# Designing a nanobody against YqaH

YqaH is a small protein from Bacillota, and the sequence used here may be just one domain of it.

Target: MNTNHFLKADVPIAKRKIESAEELSIMLSEALRDGDYEEAISLAGSIKVLTEDISRLANKGRLYETALKMQQQGINLTVVSRCIG

Starting nanobody: QVQLVESVGGLVQPGDSLRLSCAASGPGADKYYMAWFRQVPGKEREFVSHITLSGRAQYADSVEGRFTISRDSAKRTVYLQMNTLAPEDTAAYYCAAISDNYYLSRYADDYDSWGQGTLVTVSS

A model of the two together, with the target as the first chain:
Amino acid sequence: MNTNHFLKADVPIAKRKIESAEELSIMLSEALRDGDYEEAISLAGSIKVLTEDISRLANKGRLYETALKMQQQGINLTVVSRCIG
Amino acid sequence: QVQLVESVGGLVQPGDSLRLSCAASGPGADKYYMAWFRQVPGKEREFVSHITLSGRAQYADSVEGRFTISRDSAKRTVYLQMNTLAPEDTAAYYCAAISDNYYLSRYADDYDSWGQGTLVTVSS
């Protein structure tokens, strides 16, 4: 599992969500095979929520990496934020 | 917000059986995936079992073969049948759900709806 794009503090929660989504995907395949279409719809919805959450955590980590690179180049993110707002 | 109420636990002897129930009420109660966790004082809540809407179940390795989770959708109730109880099973037992997102997890931190907990004591 590639976790390099998450904040260190977020890695445990991101891993839990990824593992849950993988488990639900197996259950979705089984539900479809069994003709349990109402459960399959519910599982698909749950997988969507989990993958959206994972995407948000990944974007947060990538944004932090970008901000860290800018700070290392001498760009003050606090001053820029005040000038914009 | 879904409300979860566990049955009364008990004091039992090693090798005994006990059945817990968890009744769900409130908005969407019939659509929640349900889980059981347990907690020994001073330890984190430990996953025991979870069940899908159609009755697909998974178990922690420590209870597989001894515990059975089931549901009665008409009563909005989930059950935990605990057989061959041992002193290591002594804990507060909690039922849980994820109220906003209707999914399952083996991790207590993902759950936001919890019962009050019920104590099961297996004498040593």

The site is mostly helical, running from target R16 to D53. It includes an acidic cluster (E30, D34, D36, E38, E39) and hydrophobic side chains such as M27, V49 and L50. Both chains are numbered sequentially, not by an antibody scheme.

All structures and binding changes here are computed predictions, not observations. The starting nanobody, which the model cannot place reliably on the target, is the current lead until something beats it.

## Round 1: R56F/Y102N/Y107H

These replacements remove a positive charge from CDR2 and two tyrosines from CDR3, none with known contacts. With them in place, the binder is predicted to underperform the current lead. Its position stays uncertain, so contacts cannot explain the drop.

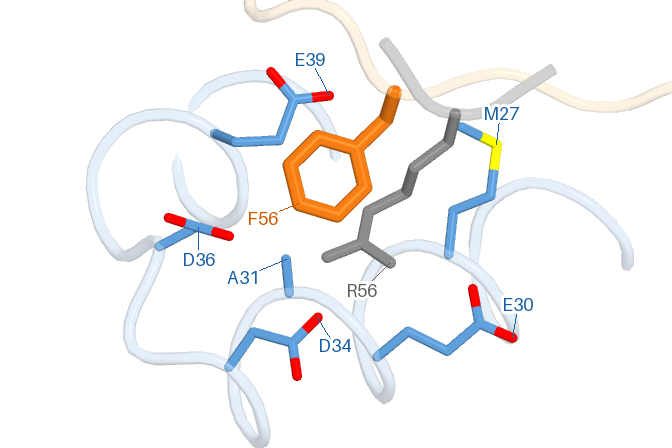
R56F near target M27, E30, D34, D36 and E39, with the old side chain gray, the new one orange and target residues blue. Only one of the repeated predictions is pictured each time, with dashes for its possible hydrogen bonds; only those that persist from model to model count as bonds in the text.

## Round 2: Q58E

Binder Q58, in CDR2, has no established partner and here becomes acidic. The variant is expected to bind about as strongly as the current lead. No dependable pose emerges, and Q58 stays.

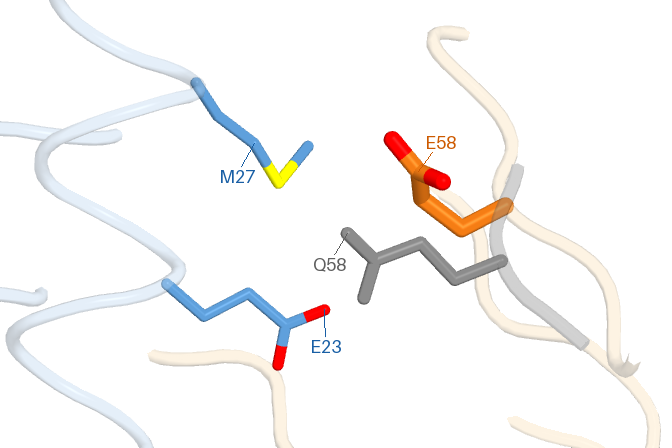
Q58E with target E23 and M27.

## Round 3: Y33H

Binder Y33, in CDR1, also lacks known contacts. A smaller histidine ring has essentially no effect on predicted binding. It only grazes target S42, and the replacement is dropped.

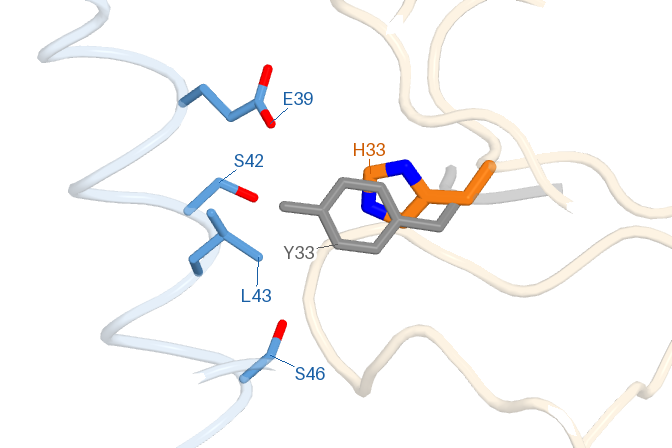
Y33H beside target E39, S42, L43 and S46.

## Round 4: Q58Y

The still unplaced binder Q58 becomes aromatic. With tyrosine there, the binder roughly matches the current lead in the model. Again there is no reliable pose to interpret.

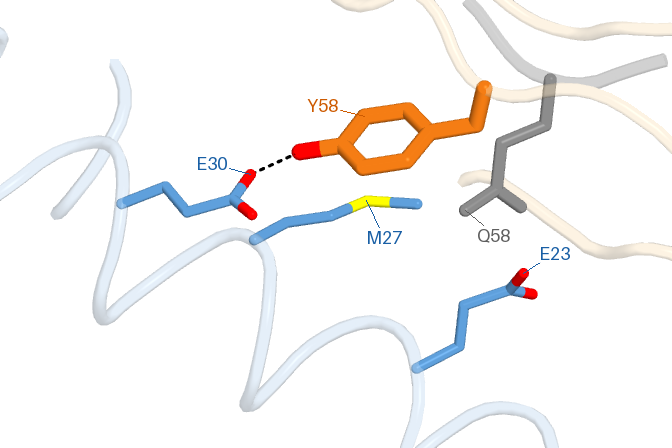
Q58Y with target E23, M27 and E30.

## Round 5: Y33Q/L53Y/S54F

One ring leaves CDR1 and two enter CDR2, at positions without established contacts. Predicted binding is about as strong as the current lead's. Binder F54 rests against target E38 and E39, while Q33 and Y53 find no consistent partner. None is kept.

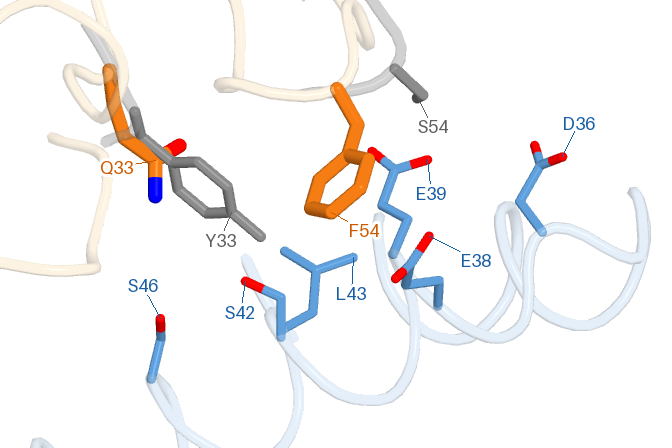
S54F and Y33Q near target D36, E38, E39, S42, L43 and S46.

## Round 6: Y103S

Binder Y103, in CDR3, has no defined contacts, and serine strips away its ring. This leaves computed binding about unchanged. With neither design placed reliably, that says little about the ring's value.

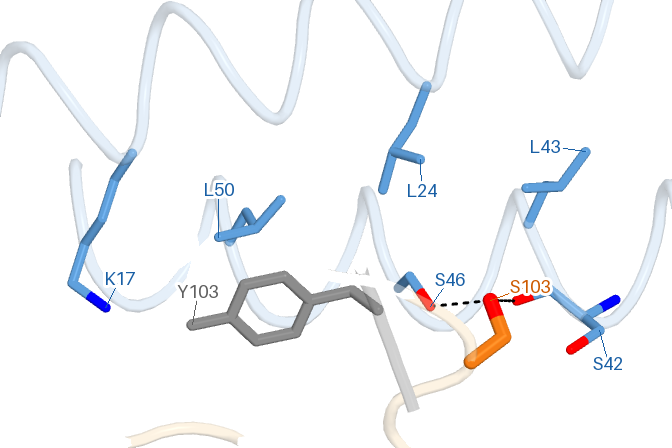
Y103S among target K17, L24, S42, L43, S46 and L50.

## Round 7: T52P/Y102R/R106N

A proline enters CDR2, and CDR3 loses one arginine while gaining another; the old residues have no known partners. The binder is predicted to fall behind the current lead. The pose remains unresolved, and no single replacement can be blamed.

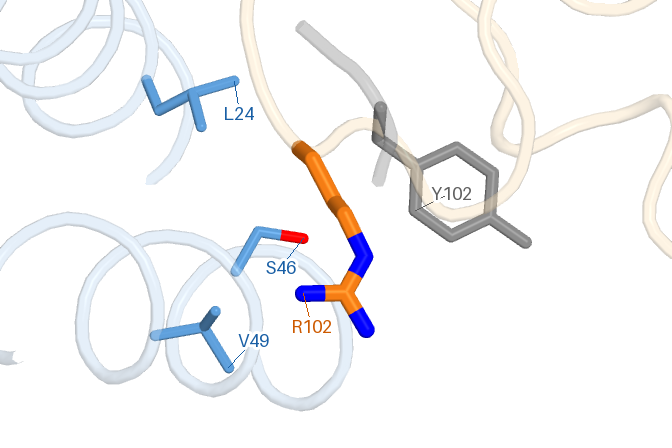
Y102R near target L24, S46 and V49, with the old binder laid onto the new pose.

## Round 8: Y33W

Binder Y33, still without assigned contacts, gets a larger ring. The variant is expected to bind about as well as the current lead. The extra bulk does not settle the pose, so tyrosine stays.

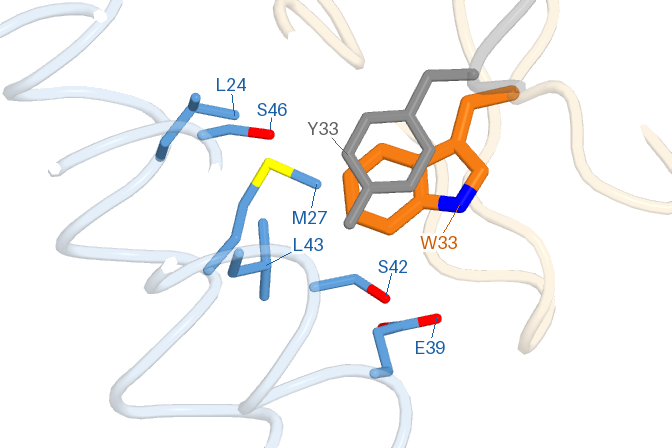
Y33W with target L24, M27, E39, S42, L43 and S46.

## Round 9: S54H

Binder S54, in CDR2, has no established contact. Replacing it with histidine improves predicted binding, and this variant becomes the current lead.

H54 lies against target E38 and E39. Phenylalanine reached the same pair without a gain, though alongside other replacements. Histidine may suit this acidic patch because its ring can both pack and donate hydrogen bonds.

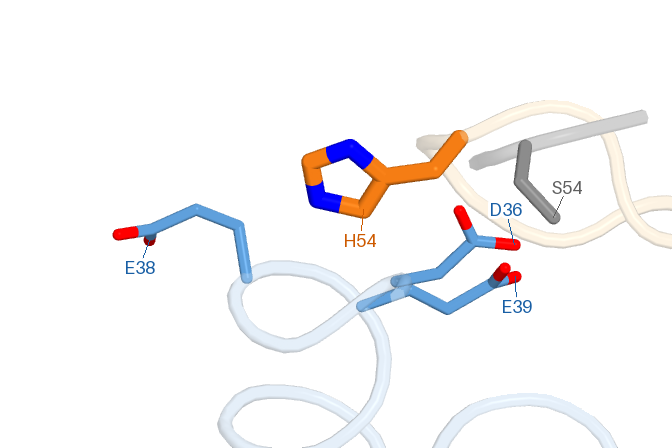
S54H beside target D36, E38 and E39.

## Round 10: T52D

Binder T52, in CDR2, packs against target E39 and hydrogen-bonds to it. With aspartate in its place, the binder is predicted to fall far short of the current lead. The pose becomes unreliable, probably because a hydrogen-bond donor gives way to a carboxylate that repels the glutamate.

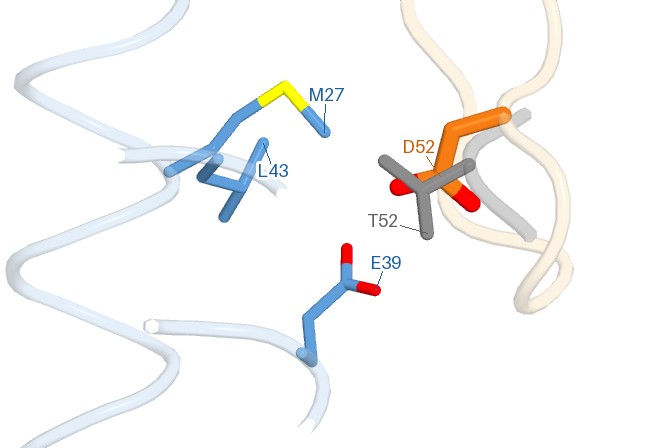
T52D with target M27, E39 and L43.

## Round 11: H54W/Q58L/D110K

Binder H54 touches target E38 and E39, binder Q58 touches target M27, and binder D110, in CDR3, forms a salt bridge with target R16. The variant is expected to bind less strongly than the current lead. It has no trustworthy pose. Charge reversal opposite the arginine is a plausible cause, but so is tryptophan's bulk, and the three replacements are not separated.

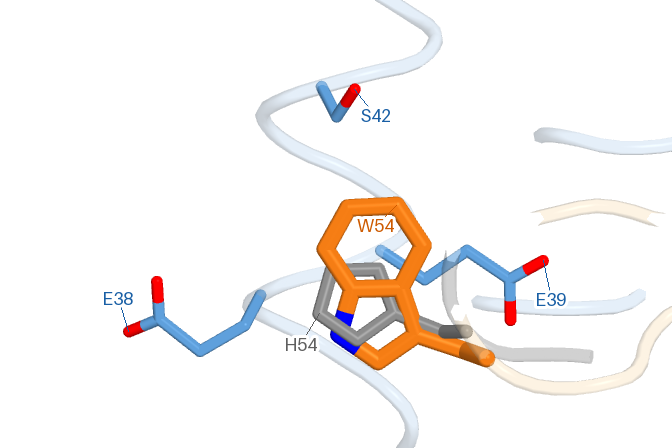
H54W near target E38, E39 and S42.

## Round 12: Y33S

In the current lead, binder Y33 hydrogen-bonds to target S42. Shrinking it to serine weakens predicted binding. The model no longer places the binder reliably; serine keeps a hydroxyl but probably cannot reach. The earlier neutral results here came before there was a settled contact to lose.

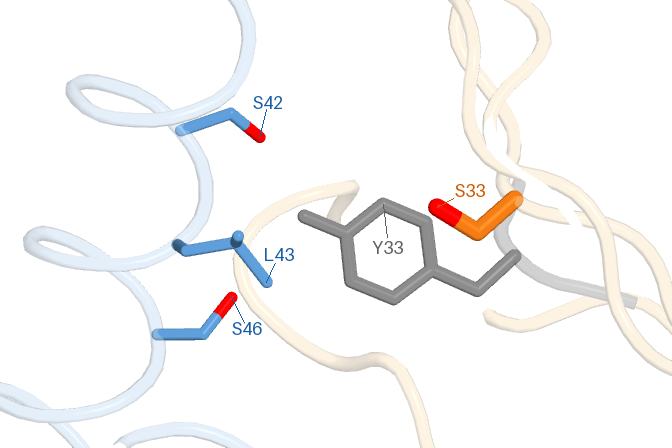
Y33S with target S42, L43 and S46.

## Round 13: H54Q/Q58R/D100V

Binder H54 sits against target E38 and E39, and binder Q58 against target M27; D100, in CDR3, has no lasting contact. With all three replaced, the binder is predicted to outperform the current lead by a wide margin, and it takes over.

Binder R58 keeps the M27 packing and adds a salt bridge to target E30. Binder Q54 touches only target E39, and V100 has no regular partner. Elsewhere, binder H50 gains packing on target M27, while binder Y103 gains a hydrogen bond to target K17 and packing on S46. Binder Y107 and D110 lose their respective packing on target E19 and bridge to R16.

Arginine is an appealing explanation, since its long chain can cover methionine while its tip reaches a carboxylate. Still, the gain belongs to the set.

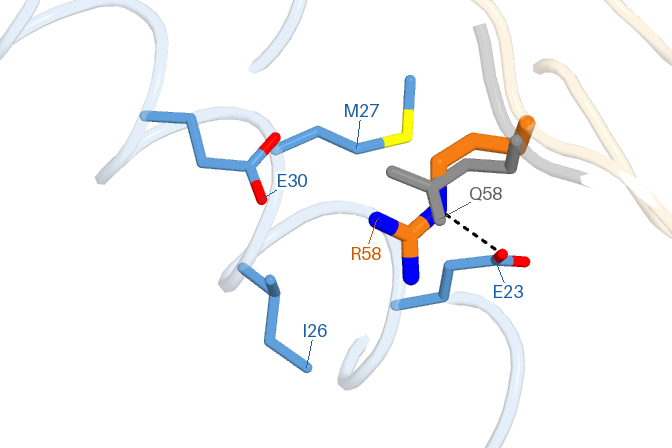
Q58R with target E23, I26, M27 and E30.

## Round 14: R56K

Binder R56, in CDR2, forms salt bridges with target E30, D34, D36 and E39, and packs against M27, E30, A31 and E39. The lysine variant is expected to bind far less strongly than the current lead. Its pose is uncertain despite the preserved charge. Arginine's broad guanidinium group can probably engage several carboxylates in a way that lysine's single amine cannot.

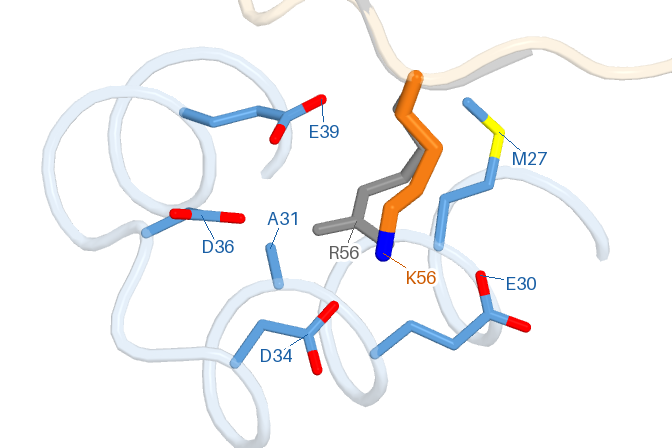
R56K near target M27, E30, A31, D34, D36 and E39, with the variant laid onto the earlier design's pose.

## Round 15: Q54S/Y102G/R106S

Binder Q54 touches target E39. In CDR3, the backbone of Y102 hydrogen-bonds to target S46, and R106 packs and forms a salt bridge with target E23. Shortening all three sharply weakens predicted binding. No reliable pose survives. Losing the bridge and loosening the loop with glycine could both contribute, but neither is isolated.

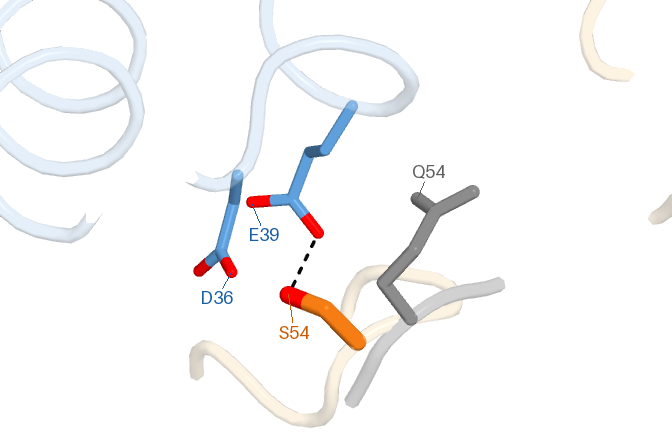
Q54S beside target D36 and E39.

## Round 16: Y103V

Binder Y103 hydrogen-bonds to target K17 and lies across S46, V49 and L50. With valine in place, the binder is predicted to do much worse than the current lead.

V103 still touches target S46 and L50 but misses K17 and V49, and binder R56 loses its packing on target E39. New contacts, from binder L104 to target L24 and M27 and a backbone hydrogen bond between binder Q54 and target E39, do not compensate. In this pose, tyrosine's reach and hydroxyl both seem useful.

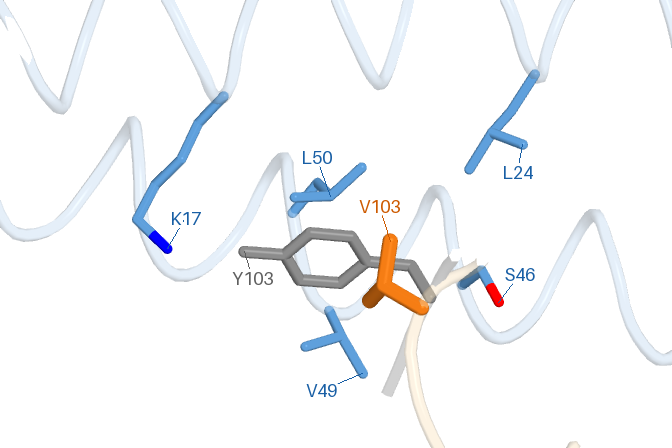
Y103V among target K17, L24, S46, V49 and L50.

## Round 17: Q54H

Binder Q54, which packs against target E39, returns to histidine. The variant is expected to bind more strongly than the current lead, and it is kept.

H54 packs against target D36 and E39, hydrogen-bonds to D36 and makes a backbone hydrogen bond with E39. Binder L53 also gains a backbone hydrogen bond with E39. Binder H50 trades target M27 for a hydrogen bond to E23, and binder R56 releases target E30. Histidine's polar ring likely fits the acidic patch better, which suggests that round 13's gain came from Q58R, D100V or both.

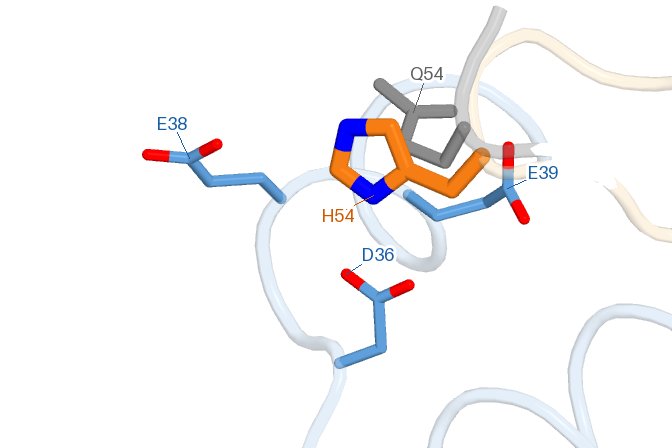
Q54H with target D36, E38 and E39.

## The resulting design

The best design carries S54H/Q58R/D100V. It is predicted to bind far better than the start, with a confidently modelled interface.

Final nanobody: QVQLVESVGGLVQPGDSLRLSCAASGPGADKYYMAWFRQVPGKEREFVSHITLHGRARYADSVEGRFTISRDSAKRTVYLQMNTLAPEDTAAYYCAAISVNYYLSRYADDYDSWGQGTLVTVSS

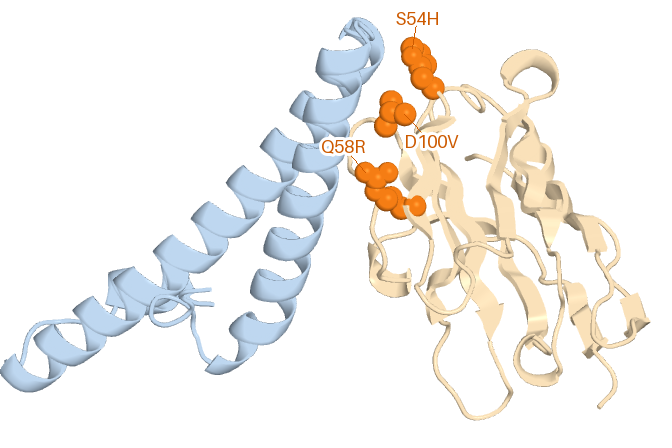
The whole complex, with the target pale blue, the binder pale orange and side chains that differ from the start as orange spheres.

## What this target wants

The predictions favor a CDR2 that meets the acidic cluster with positive charge and hydrogen-bond donors. That means arginine at binder 56 for target D34, D36 and E39, histidine at 54 for D36 and E39, and threonine at 52 for E39. Arginine at binder 58 spans target M27 and E30, though its benefit is never separated from that of V100.

Along the helices, the model prefers long aromatics with hydroxyl tips: binder Y33 reaching target S42 and S46, and binder Y103 reaching target K17 while covering S46, V49 and L50. CDR3 also pairs R106 with target E23, Y107 with target R16 and E19, and D109 with target R16, although these contacts are not tested individually.

The predictions argue against an acid at binder 52, lysine at 56, and short side chains at 33 or 103. A replacement that looks harmless before the binder has a settled pose may sit at a position that matters once it does.